The target was an ACR family protein from Gammaproteobacteria.

Target sequence: MLSKRHAALCFSLATLLVGCASAGGGAWVELKGKRFAVEIADDDAERERGLMFRDTLAVDHGMLFVHDTEEPLSYWMKNTKIPLDILYFDHDRKLVSAQKGVPPCSGGDRCPPYASEGSALYVLELNAGQADALGVKAGDELTFGPEIVSKK

Starting minibinder sequence: GEGEVDHLDEEQRERAKVVIKQYLTFLRRRGELGSDDDLVRRVSAYARRQPSMRYRASRRLLREIIREVLREI

All structures and binding outcomes here are model predictions, and experiments might show something different.

## Design 1: E11Q+Q50Y

With E11Q+Q50Y, the binder was predicted to bind far less tightly, so the starting design remained the incumbent. Binder E11 had formed a salt bridge with target R110, while binder Q50 had hydrogen-bonded to target E71 and the S74 backbone. The variant could not be placed reliably, leaving the cause uncertain.

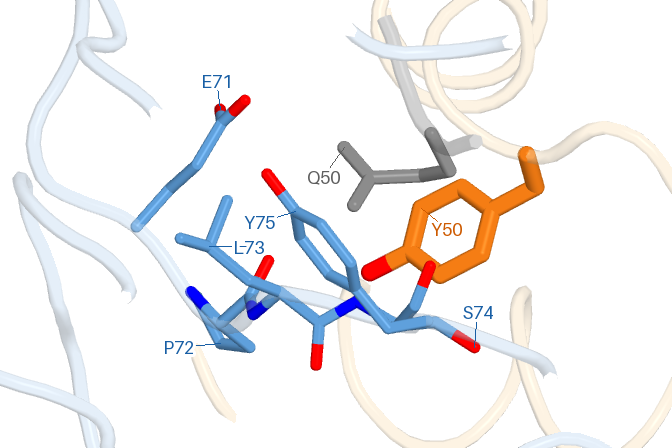
Q50Y laid onto the earlier design's pose, with the old side chain gray, the new one orange and target residues E71 to Y75 blue. The close-ups each come from a single predicted structure, whose polar contacts are dashed; only those that persist from model to model count as bonds in the text.

## Design 2: R49I+R54Y

The R49I+R54Y variant was expected to be far less able to bind and was set aside. The binder arginines had formed salt bridges with target E71 and D109, respectively. Losing both charges may have mattered, but no dependable model of the complex emerged.

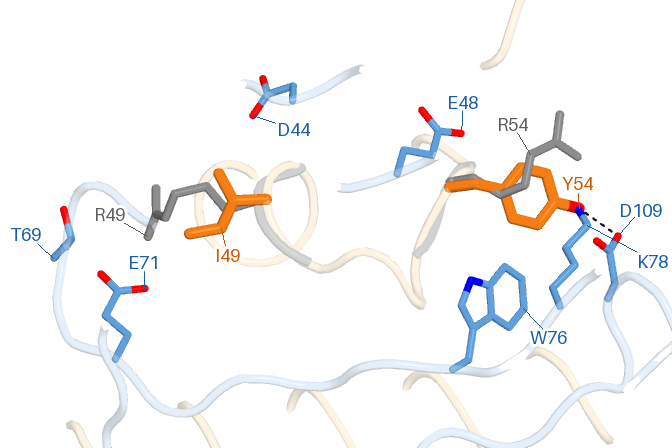
R49I+R54Y, with target E71, W76 and D109.

## Design 3: Q22L+Y55P

The prediction for Q22L+Y55P was affinity-enhancing, making this the incumbent. In the binder's first helix, L22 only grazed target P72 and A115, whereas glutamine had packed against P72. In the binder loop, P55 met target D109, where tyrosine had made no lasting contact. Proline may also have stiffened the loop, though neither edit was tested alone.

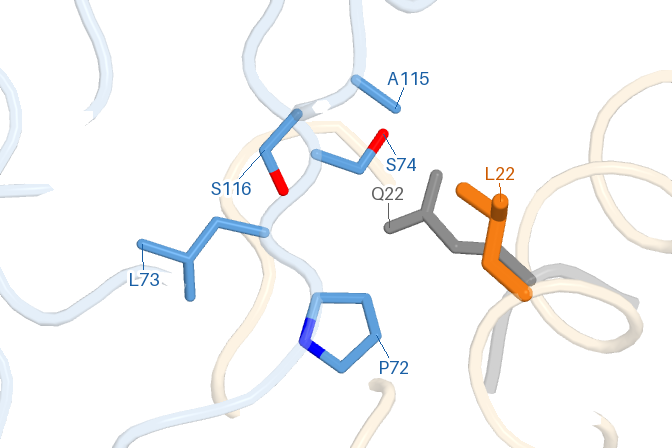
Q22L, with target P72 and A115.

## Design 4: D9N+L22F

With D9N+L22F, modelled binding was less tight, and the incumbent stayed. Binder N9 hydrogen-bonded to target D109 in place of the salt bridge to R110, and binder E11 lost its own bridge to that arginine. Binder F22 lay against target P72, A115 and S116, but this added packing apparently did not compensate.

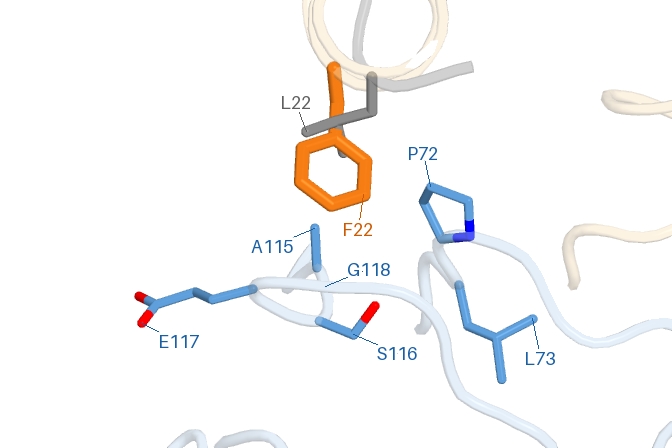
L22F, with target P72, A115 and S116.

## Design 5: R15L+S52L

The R15L+S52L variant was predicted to be less able to bind and was dropped. Binder R15 had hydrogen-bonded to the target R110 backbone, and binder S52 to both the backbone and side chain of target S74. The leucines offered only packing, suggesting that lost polar pairing was costly at one site or both.

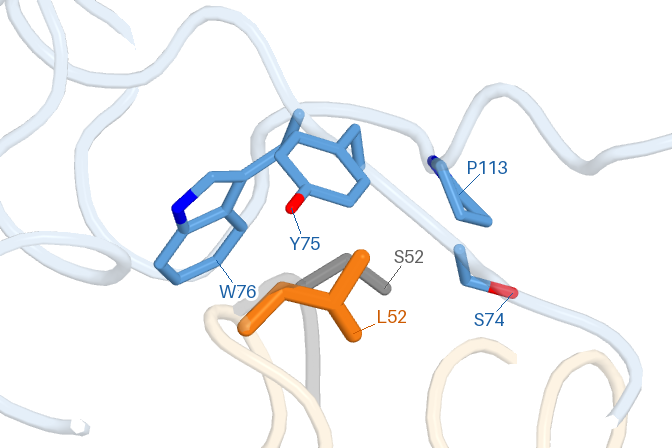
S52L, with target S74, Y75, W76 and P113.

## Design 6: V18F+F26Y

V18F+F26Y was computed to be affinity-enhancing, and both first-helix edits were carried forward. Binder F18 reached target P113 and A115, where valine had made no stable contact. Binder Y26 kept the ring packing against target E71 and P72 and added a hydrogen bond to the E70 backbone. Either gain could have contributed.

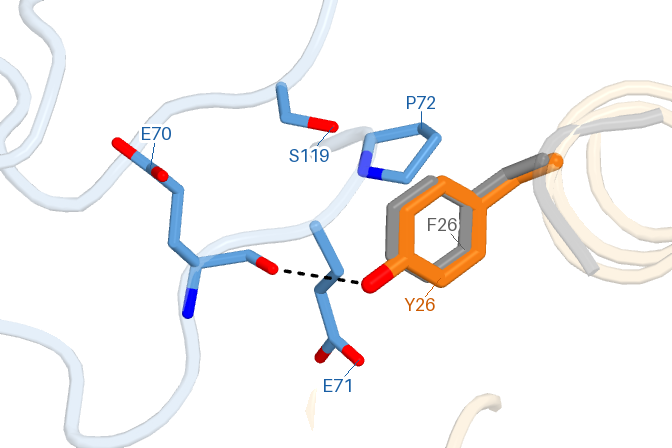
F26Y, with target E70, E71 and P72.

## Design 7: R48H+P51Q

With R48H+P51Q, the binder was expected to bind less tightly than the incumbent. Binder H48 lost the arginine's faint contact with target D44. Binder P51 had rested against target Y75 and hydrogen-bonded through its backbone to W76, whereas glutamine merely brushed the surface. Binder S52 also lost its backbone pairing with target S74, suggesting that proline had helped shape the loop.

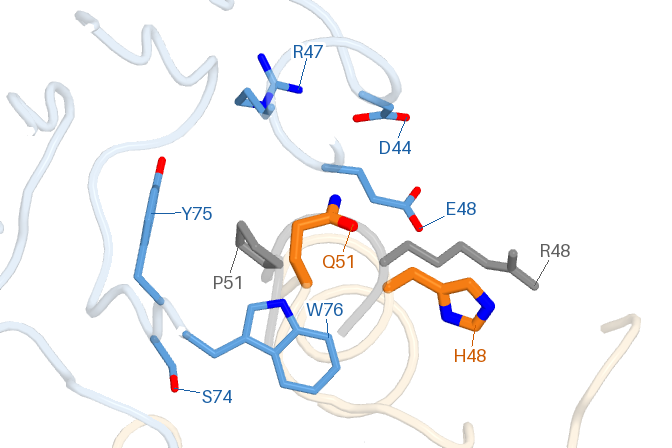
R48H+P51Q, with target D44, Y75 and W76.

## Design 8: Y46R+Q50G

The Y46R+Q50G variant was predicted to be far less able to bind and was discarded. Y46, in the binder's second helix, had packed against target E71 and hydrogen-bonded to the P72 backbone. Binder Q50 had done likewise with target L73 and S74. Both probably supported the interface, although the variant gave no trustworthy pose to examine.

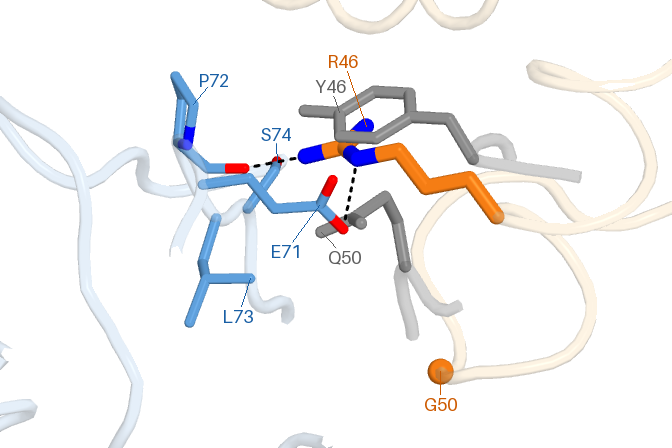
Y46R+Q50G, with target E71 to S74.

## Design 9: E11I+R15N

The prediction for E11I+R15N was affinity-enhancing, and it became the incumbent. Binder I11 packed against target R110, which glutamate had only skimmed in the previous incumbent. Binder N15 hydrogen-bonded to the backbone of target R110 and C111, where arginine had engaged D109 and C111. Binder V19 and S52 also gained contact with target P113, suggesting a closer fit.

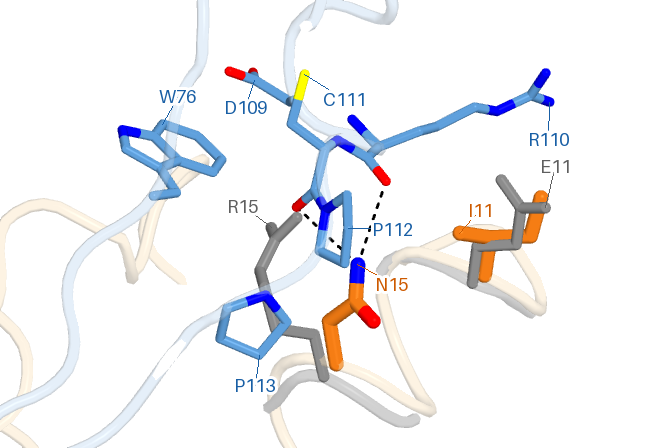
E11I+R15N, with target D109 to P113.

## Design 10: L22W+S52Y

With L22W+S52Y, computed binding was less tight, and neither edit was kept. Binder W22 reached target A115 and E117, but binder Y52 lost serine's hydrogen bonds to target S74. Binder Y26 and Q50 also lost bonds to the target backbone, as though the added bulk had shifted the interface.

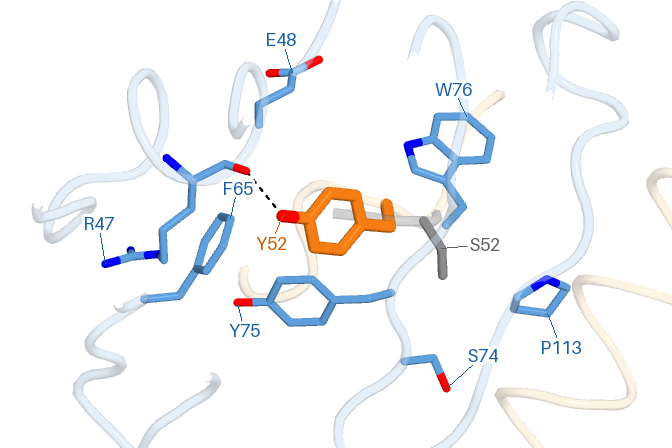
S52Y, with target S74, Y75 and W76.

## Design 11: R49W+S52T

The R49W+S52T variant was expected to be far less able to bind than the incumbent. Binder W49 traded the salt bridge with target E71 for packing against D44 and R47. Binder T52 still hydrogen-bonded to the target S74 side chain, but no longer to its backbone. The effects of these losses could not be separated.

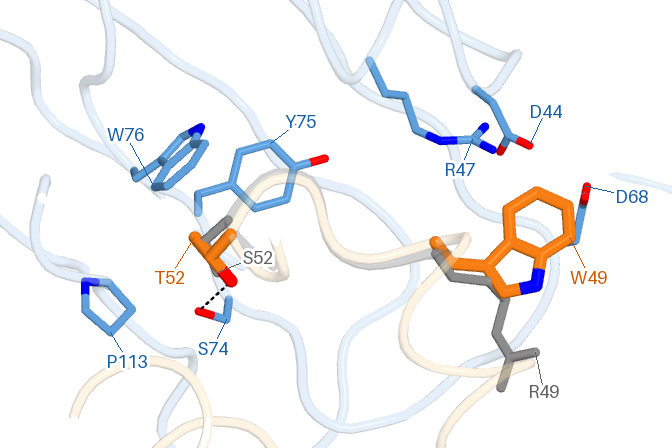
R49W+S52T, with target D44, R47 and S74.

## Design 12: S52Y+R54T

S52Y+R54T was modelled as affinity-reducing and was not kept. Binder Y52 retained backbone pairing with target S74 this time, but lacked serine's other hydrogen bonds. Binder R54 had formed a salt bridge with target E48 and leaned on W76 in the incumbent, whereas the short, neutral threonine found no consistent partner.

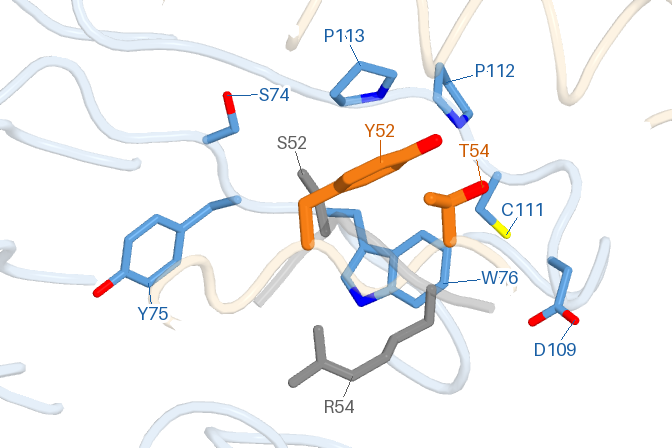
S52Y+R54T, with target S74, W76 and P113.

## Design 13: N15L+Y23N

With N15L+Y23N, the binder was predicted to bind less tightly, so the incumbent stood. Binder L15 contacted target R110 and P113 without asparagine's hydrogen bonds. Binder N23 lost tyrosine's glancing contact with target E71, and binder Y26 lost its hold on target E70 and E71. The damage might therefore have been partly indirect.

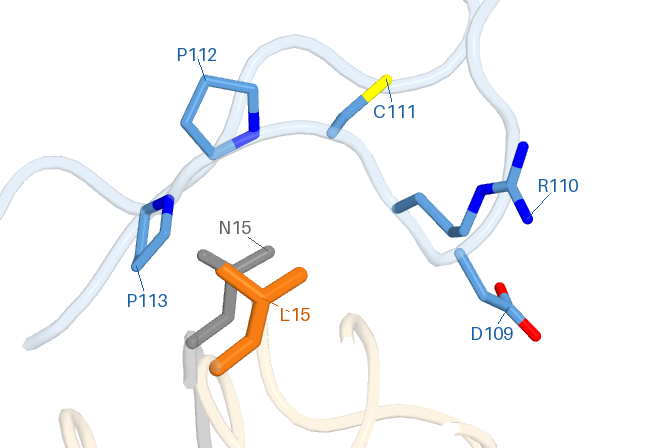
N15L, with target R110, C111 and P113.

## Design 14: Y46N+S52F

The Y46N+S52F variant was computed to be less able to bind and was set aside. Binder N46 hydrogen-bonded to target E71 but gave up tyrosine's packing and its bond to the P72 backbone. Binder F52 touched target S74, W76 and P113 without hydrogen bonding. Both edits removed links to the target backbone, a plausible cause.

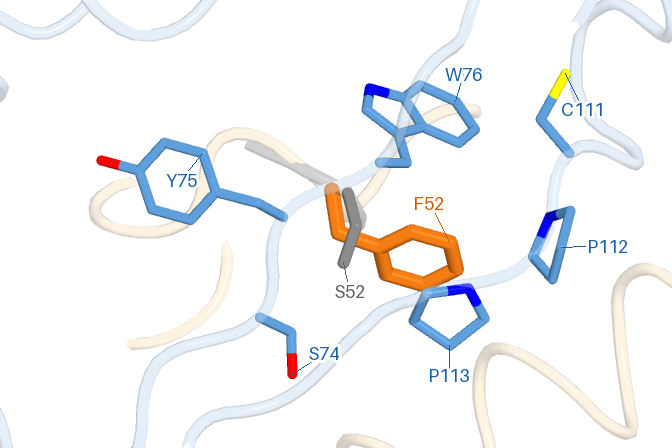
S52F, with target S74, W76 and P113.

## Design 15: N15F+A57V

The prediction for N15F+A57V was roughly affinity-neutral, leaving the incumbent in place. Binder F15 spread across target R110 to P113, while binder loop position 57 still made no lasting contact. Broader packing may have offset asparagine's lost hydrogen bonds.

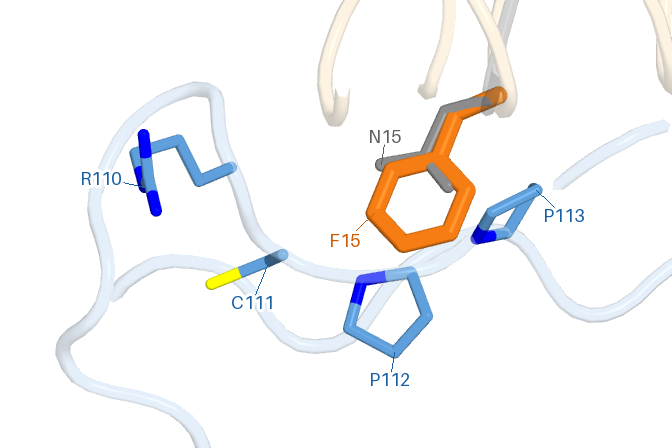
N15F, with target R110 to P113.

## Design 16: Y26M+S52N

With Y26M+S52N, the binder was expected to bind about as tightly, and the incumbent was retained. Binder M26 preserved packing against target E71 and P72 without the E70 bond. Binder N52 hydrogen-bonded to target S74 and the Y75 backbone, perhaps making up for lost bonds to the S74 backbone.

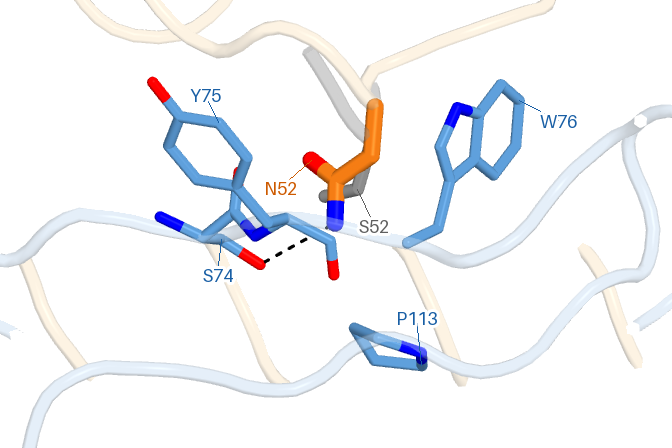
S52N, with target S74, Y75 and W76.

## What the predictions favored

Design 9 was the best overall, carrying E11I+R15N+V18F+Q22L+F26Y+Y55P. It was predicted to bind far better than the start, with a confidently modelled interface.

Final sequence: GEGEVDHLDEIQRENAKFVIKLYLTYLRRRGELGSDDDLVRRVSAYARRQPSMRPRASRRLLREIIREVLREI

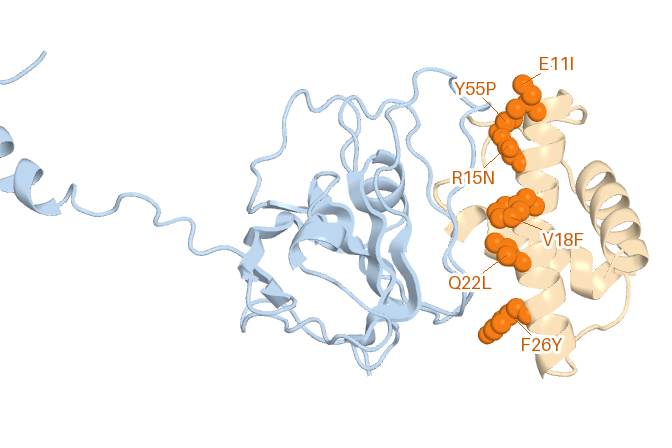
The final complex, with the target pale blue, the binder pale orange and side chains differing from the start as orange spheres.

The predictions favored a binder that followed target E71 to W76 closely. Binder Y46 and Q50 supplied packing and hydrogen bonds to the target backbone, P51 a rigid loop residue, and S52 a small polar partner for target S74. Positive charges at binder positions 49 and 54 complemented target E71 and E48.

Elsewhere on the binder, the favored combinations placed nonpolar I11, F18 and P55 against target R110, P113 and D109, respectively. Binder position 15 accommodated asparagine or phenylalanine, and position 26 tyrosine or methionine.

The predictions disfavored bulky hydrophobic or aromatic residues at binder position 52, removal of the charges at 9, 49 or 54, and the replacements tried at 46, 50 and 51. Because edits came in pairs, each of these single-position preferences remained an inference.